Substitutions at the interface of a nanobody and a thioesterase

A tryptophan on a helix is the most distinctive residue of this site on a PaaI family thioesterase from the Terrabacteria group. Beside it lie a loop and a strand bearing an arginine.

The target sequence is MISRGHYSPVFVTIGSTIHGGAIASLIDTAATVAAWSDNTVPENMRGTTVGLTVTYLAPAEGEDLRATARVLRRGRSLVYLDVEVQSVSGTSVARGLVTYKLG

The starting binder, a nanobody, is EVQLVESGGGLVQPGGSLRLSCAASGYIFSILMMGWYRQAPGKGREFVAAILSDGSTVYADSVKGRFTISRDNSKNTVYLQMNSLRAEDTAVYYCAAILWGPEHYAYWGQGTQVTVSS

Computed backbone of the complex, before any changes:
Amino acid sequence: MISRGHYSPVFVTIGSTIHGGAIASLIDTAATVAAWSDNTVPENMRGTTVGLTVTYLAPAEGEDLRATARVLRRGRSLVYLDVEVQSVSGTSVARGLVTYKLG
Amino acid sequence: EVQLVESGGGLVQPGGSLRLSCAASGYIFSILMMGWYRQAPGKGREFVAAILSDGSTVYADSVKGRFTISRDNSKNTVYLQMNSLRAEDTAVYYCAAILWGPEHYAYWGQGTQVTVSS
């Protein structure tokens, strides 16, 4: 192993008819799960999304979507996440950048 | 208010199996995910596994293929089936529920001890 950091992607799926707001909700959910799915638990037991940016790349038509969240950086209380949304056939449907306050 | 009650911990030999249970009660409408964390002596809490309200699951790399999380929606109960247990799995296992809202808040159980004796 050459990398010093390791984390697992988080996958969340939604059904075949997709509104842009549902895609944003999928991104937010995947990021939230990834932020909490780590060895650090905040003393105050709280978290919230403080920033969400979505770029819609392709229409979502007739396929389930899968969001994959990756932690880019964990600061003292802020978690920075990148979320890719793909159709099950592999088309990139959207990309999100999320800033999550854990703590 | 959510209350979480864990059970199923105990002493087991390496290679053995245990099944943990966590029953949730109270205001469970807004639960985003339920899951398990563990804490070995002298260490912080470590994420183990979670199950989302839609049934999607997430696992720490250290337990993939050995542990399975599942849910019985009729009882608001989450299970952790732990197979192929190792000494490094020894810890207090805590059930957690993360709730949606203007802020997300984690509720925790009191923990159940799992000991894998070598």

All structures and outcomes here are computed predictions, untested by experiment. Numbering runs sequentially along each chain and follows no antibody scheme. Each candidate is built on the best design so far, called the template.

At the start, the binder's CDR3 loop places Ile98 and Ala106 against target Trp36 and forms backbone hydrogen bonds with target Met45 and Gly47. CDR1 and CDR2 meet the helix, while the framework covers the target's loop.

Compared with the template, the binder carrying L32F+E103R+Y105F shows no appreciable change in predicted affinity. In CDR1, Phe32 touches target Thr32 as leucine does. In CDR3, Arg103 replaces a salt bridge to target Arg46 with a like charge, and Phe105 keeps Arg46 but loses target Met45. The contacts do not explain why these losses are tolerated, and the template stays.

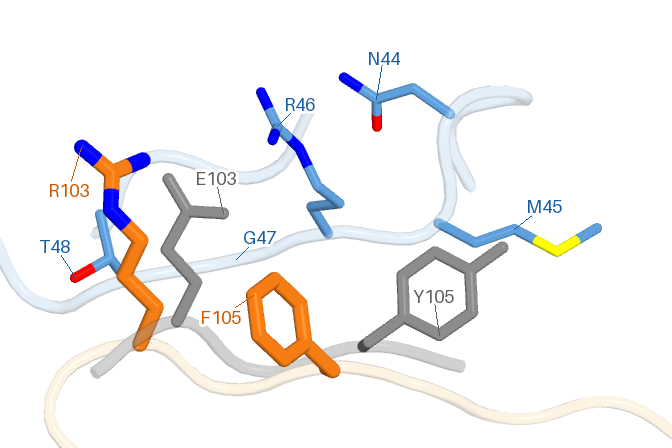
E103R+Y105F near target Met45, Arg46 and Thr48, with old side chains in gray, new ones in orange and target residues in blue. Throughout, dashed lines are the polar contacts of just the one model drawn; the discussion ignores those that don't recur across predictions.

Once Y59F is made in CDR2, the binder is expected to grip the target about as tightly as the template does. Tyr59 only grazes target Ser8 and phenylalanine makes no lasting contact, so the hydroxyl probably contributes little.

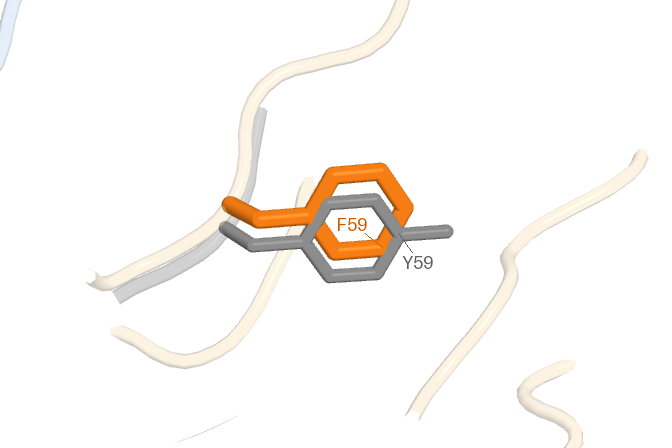
Y59F, with no target residue near enough to draw.

The D54E+S56Y+H104N candidate keeps its predicted affinity. The two CDR2 positions give up faint contacts with target Phe11, Val12 and Thr13. In CDR3, Asn104 loses histidine's packing against target Thr32 and Tyr100 but preserves the hydrogen bonds to target Gly47 and Tyr100, which may be what matters here. The starting design remains the template.

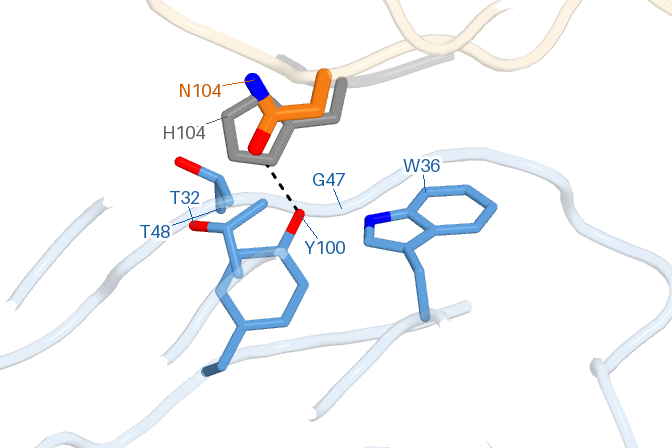
H104N among target Thr32, Gly47 and Tyr100.

Following I98Y, modelled binding is reduced. Ile98 rests against target Trp36, whereas the tyrosine variant cannot be placed on the target with confidence. A large ring may not fit beside the indole.

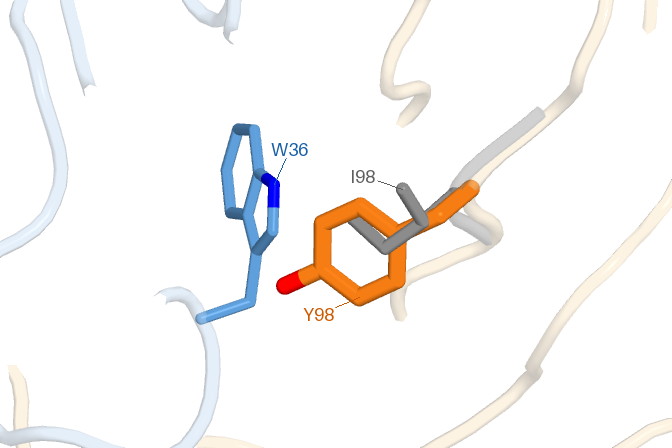
I98Y beside target Trp36, with the variant laid onto the template's pose.

Swapping in Y105A+A106K is predicted to leave a far weaker binder. In the template, Tyr105 covers target Met45 and Arg46, and Ala106 tucks against target Trp36 and Met45. The candidate has no reliable binding arrangement. Lost surface at 105, crowding by lysine at 106, or both could be responsible.

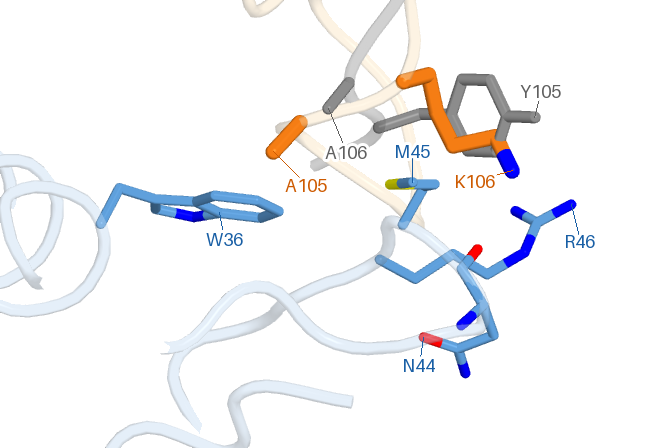
Y105A+A106K laid onto the template's pose, near target Trp36, Met45 and Arg46.

Incorporating V58L in CDR2 does not appreciably alter computed affinity. Leucine meets target Val10 just as valine does, and its extra carbon appears to add nothing useful.

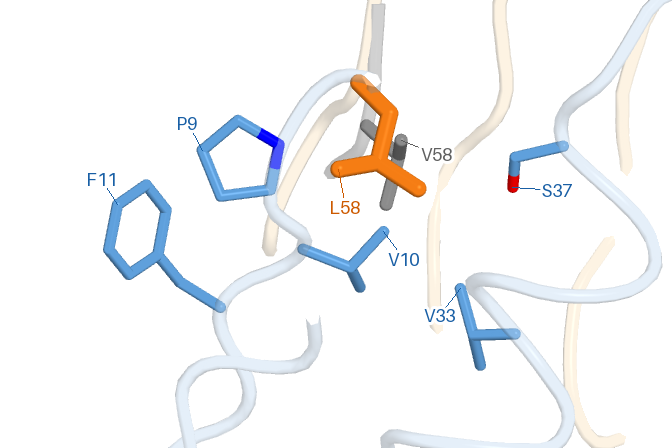
V58L near target Val10, Val33 and Ser37.

Relative to the template, the binder carrying L32Y+S56K+V58P shows a loss of predicted affinity. The original residues touch target Thr32, Phe11 (faintly) and Val10, respectively, but the candidate's placement is too uncertain to assign contacts. Proline might distort the CDR2 backbone, although no single substitution can be blamed.

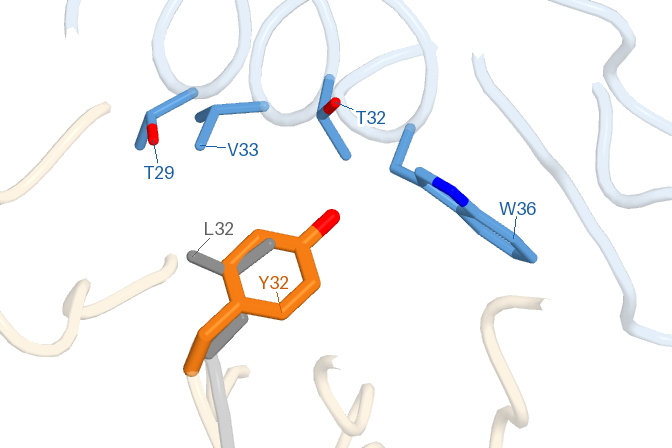
L32Y laid onto the template's pose, near target Thr29, Thr32 and Val33.

With P102N made in CDR3, the binder is expected to hold the target about as firmly as before. Proline only brushes target Thr48, while Asn102 forms a backbone hydrogen bond to it. Framework Phe47 loses its bond to target Asn39, perhaps offsetting the gain.

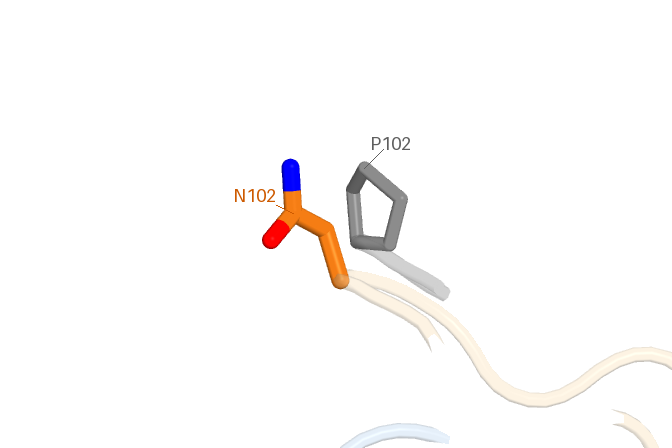
P102N, with no target residue within drawing range.

The I98T+P102S candidate loses predicted affinity. It alters both the packing partner of target Trp36 and the light contact with target Thr48, and no dependable complex results. Since position 102 tolerates asparagine, the small, polar threonine at 98 is the likelier cause. The template is still the starting design.

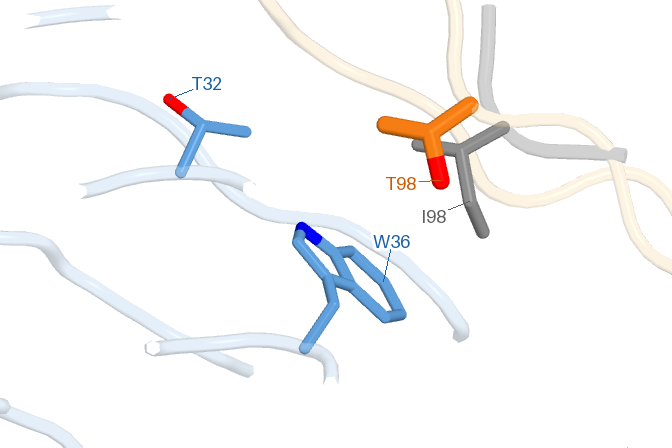
I98T near target Thr32 and Trp36.

Following I98L, modelled binding is enhanced. Leucine lies against target Trp36 as isoleucine does, while contacts from binder Leu32 to target Thr32 and from binder His104 to target Gly47 lose their close packing. The contacts alone do not explain the gain, but moving the branch away from the backbone may improve the fit to the indole. This candidate becomes the template.

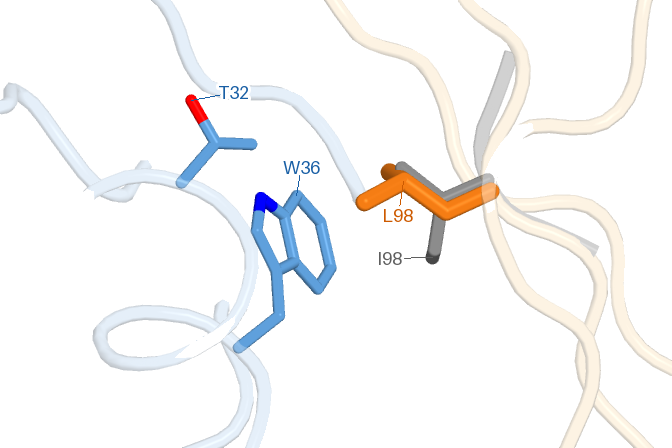
I98L near target Thr32 and Trp36.

Swapping in L52T+W100R+A106S is predicted to give a stronger binder. Thr52 in CDR2 keeps the contact with target Val33, and Arg100 in CDR3, like the tryptophan it replaces, only skims target Thr29. Ser106 retains alanine's contact with target Trp36 and backbone bond to target Met45, presumably because it too is small. Framework Tyr37 gains a hydrogen bond to the backbone of target Asp38. The credit cannot be divided, and all three substitutions enter the template.

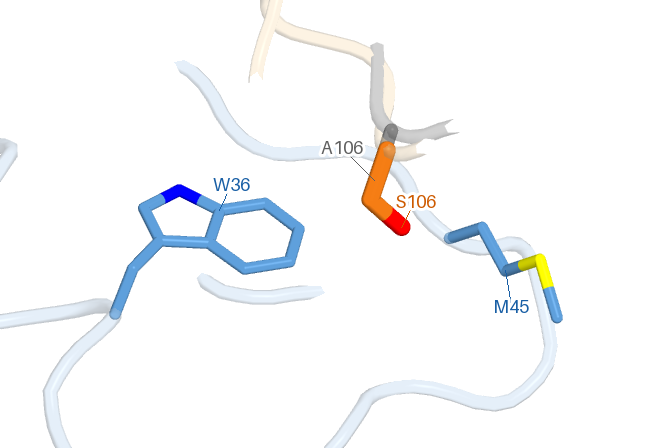
A106S beside target Trp36 and Met45.

Incorporating V58M sharply reduces computed affinity. In this template, Val58 only grazes target Ser8, Val33 and Ser37. Methionine presses against target Val10 and Val33, but the bond from binder Tyr37 to target Asp38 disappears. Leucine is tolerated in the earlier template, so the longer reach of methionine may push the binder out of position. Valine stays.

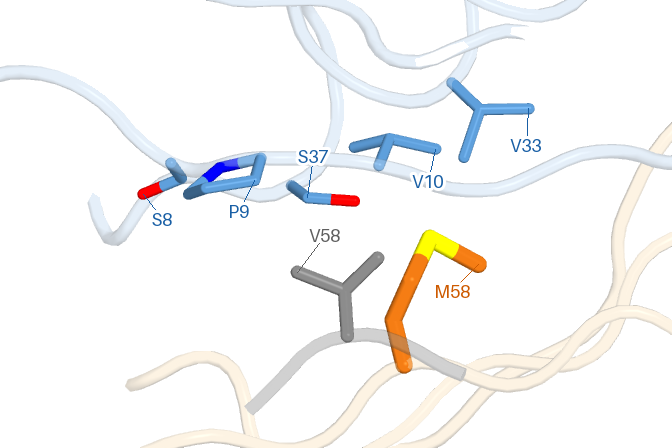
V58M near target Ser8, Val10, Val33 and Ser37.

Compared with the template, the binder carrying T52V+H104N shows a gain in predicted affinity. Valine trades threonine's hydroxyl for a methyl group, plausibly a better match for nonpolar target Val33. Asn104 again keeps the hydrogen bonds to target Gly47 and Tyr100 without histidine's packing. In CDR1, Leu32 now meets target Val33 and Met33 reaches target Trp36, although binder Glu103 loses its salt bridge. Both substitutions are carried forward.

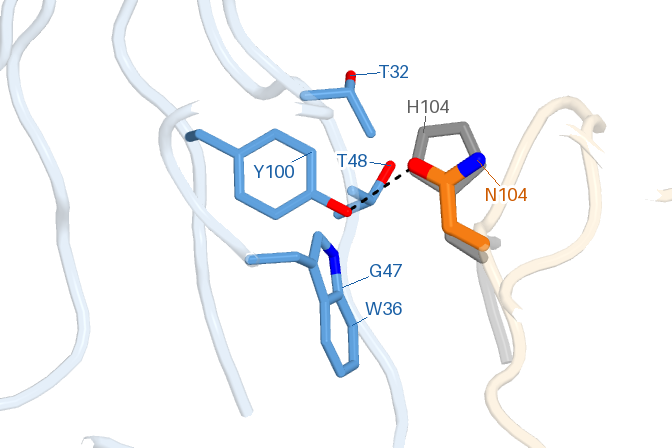
H104N among target Thr32, Trp36, Gly47 and Tyr100.

Once E103D+N104S is made, the binder is expected to grip the target far more loosely. Glu103 lies along target Arg46, whereas the shorter aspartate bonds to target Thr48 instead. Ser104 preserves asparagine's hydrogen bonds, but binder Met33 leaves target Trp36. Shortening two neighboring side chains may leave this region underfilled.

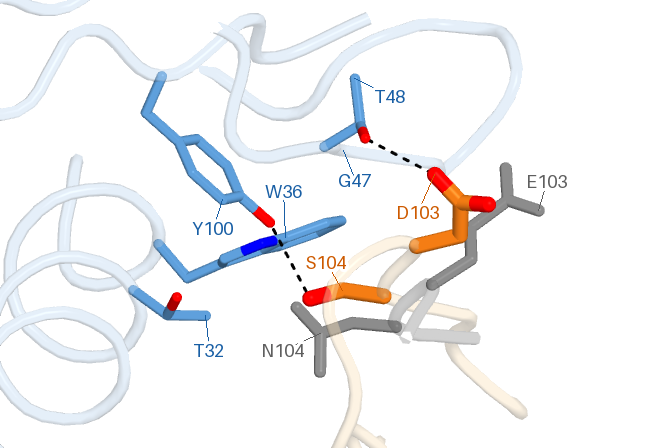
E103D+N104S near target Gly47, Thr48 and Tyr100, with the old binder laid onto the new pose.

The L98V+N104Y+Y105E candidate loses a great deal of predicted affinity. Val98 still touches target Trp36, and Glu105 adds a salt bridge to target Arg46. Tyr104 leans on target Thr32 and Trp36 but gives up the hydrogen bond to target Tyr100, and binder Pro102 loses the backbone bond to target Thr48 that it makes in this template. These losses, or the smaller side chain at 98, may outweigh the new charge pair. The template is unchanged.

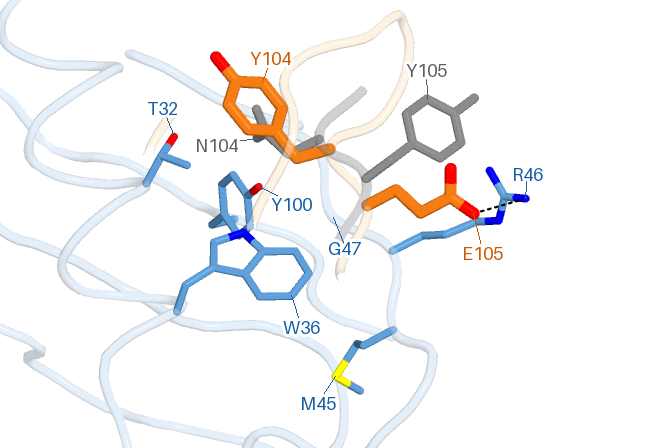
N104Y+Y105E near target Trp36, Arg46 and Tyr100.

Following S53D+P102D+Y105I, modelled binding is enhanced. Position 53 in CDR2 has no lasting target contact before or after. Asp102 keeps the backbone bond to target Thr48, Ile105 takes over tyrosine's packing against target Arg46, and binder Glu103 regains its salt bridge to that arginine. Added negative charge may suit this region, though no substitution is isolated. All three are kept.

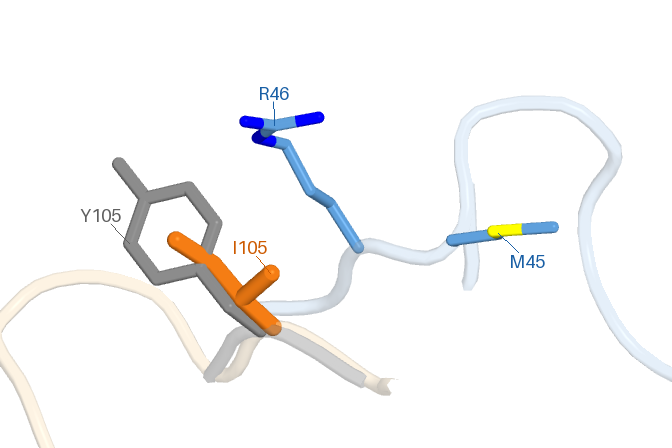
Y105I beside target Met45 and Arg46.

This candidate is the best overall and is predicted to bind far more strongly than the starting design. It carries L52V+S53D+I98L+W100R+P102D+H104N+Y105I+A106S.

Its sequence is EVQLVESGGGLVQPGGSLRLSCAASGYIFSILMMGWYRQAPGKGREFVAAIVDDGSTVYADSVKGRFTISRDNSKNTVYLQMNSLRAEDTAVYYCAALLRGDENISYWGQGTQVTVSS

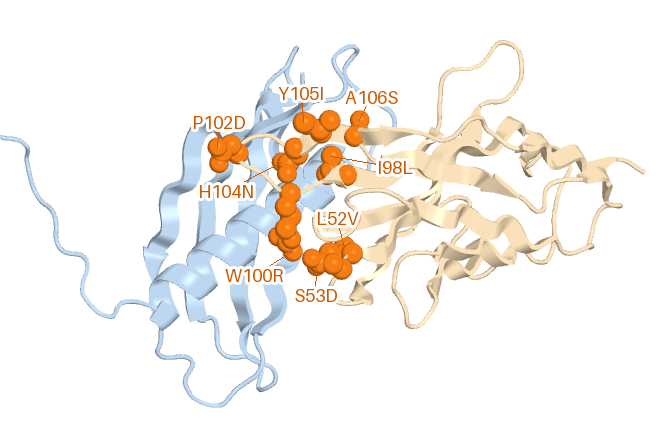
The final complex, with the target in pale blue, the binder in pale orange and side chains that differ from the start as orange spheres.

The predictions favor a binder that surrounds target Trp36 with modestly sized side chains: leucine at 98, serine or alanine at 106, and methionine at 33. Along the target's strand, they favor backbone hydrogen bonds from CDR3, asparagine or histidine at 104 to bond with target Tyr100, and glutamate at 103 with a substantial hydrophobic residue at 105 to flank target Arg46. A compact valine at 52 suits target Val33, while framework Tyr37, Phe47 and Trp108, never varied here, hold the target's loop.

The predictions disfavor tyrosine at binder position 98 and methionine at 58. Less certainly, because they occur only in combinations, they also disfavor smaller residues at 98, proline at 58, shortening 103 and 104 together, tyrosine at 104, and alanine at 105 paired with lysine at 106.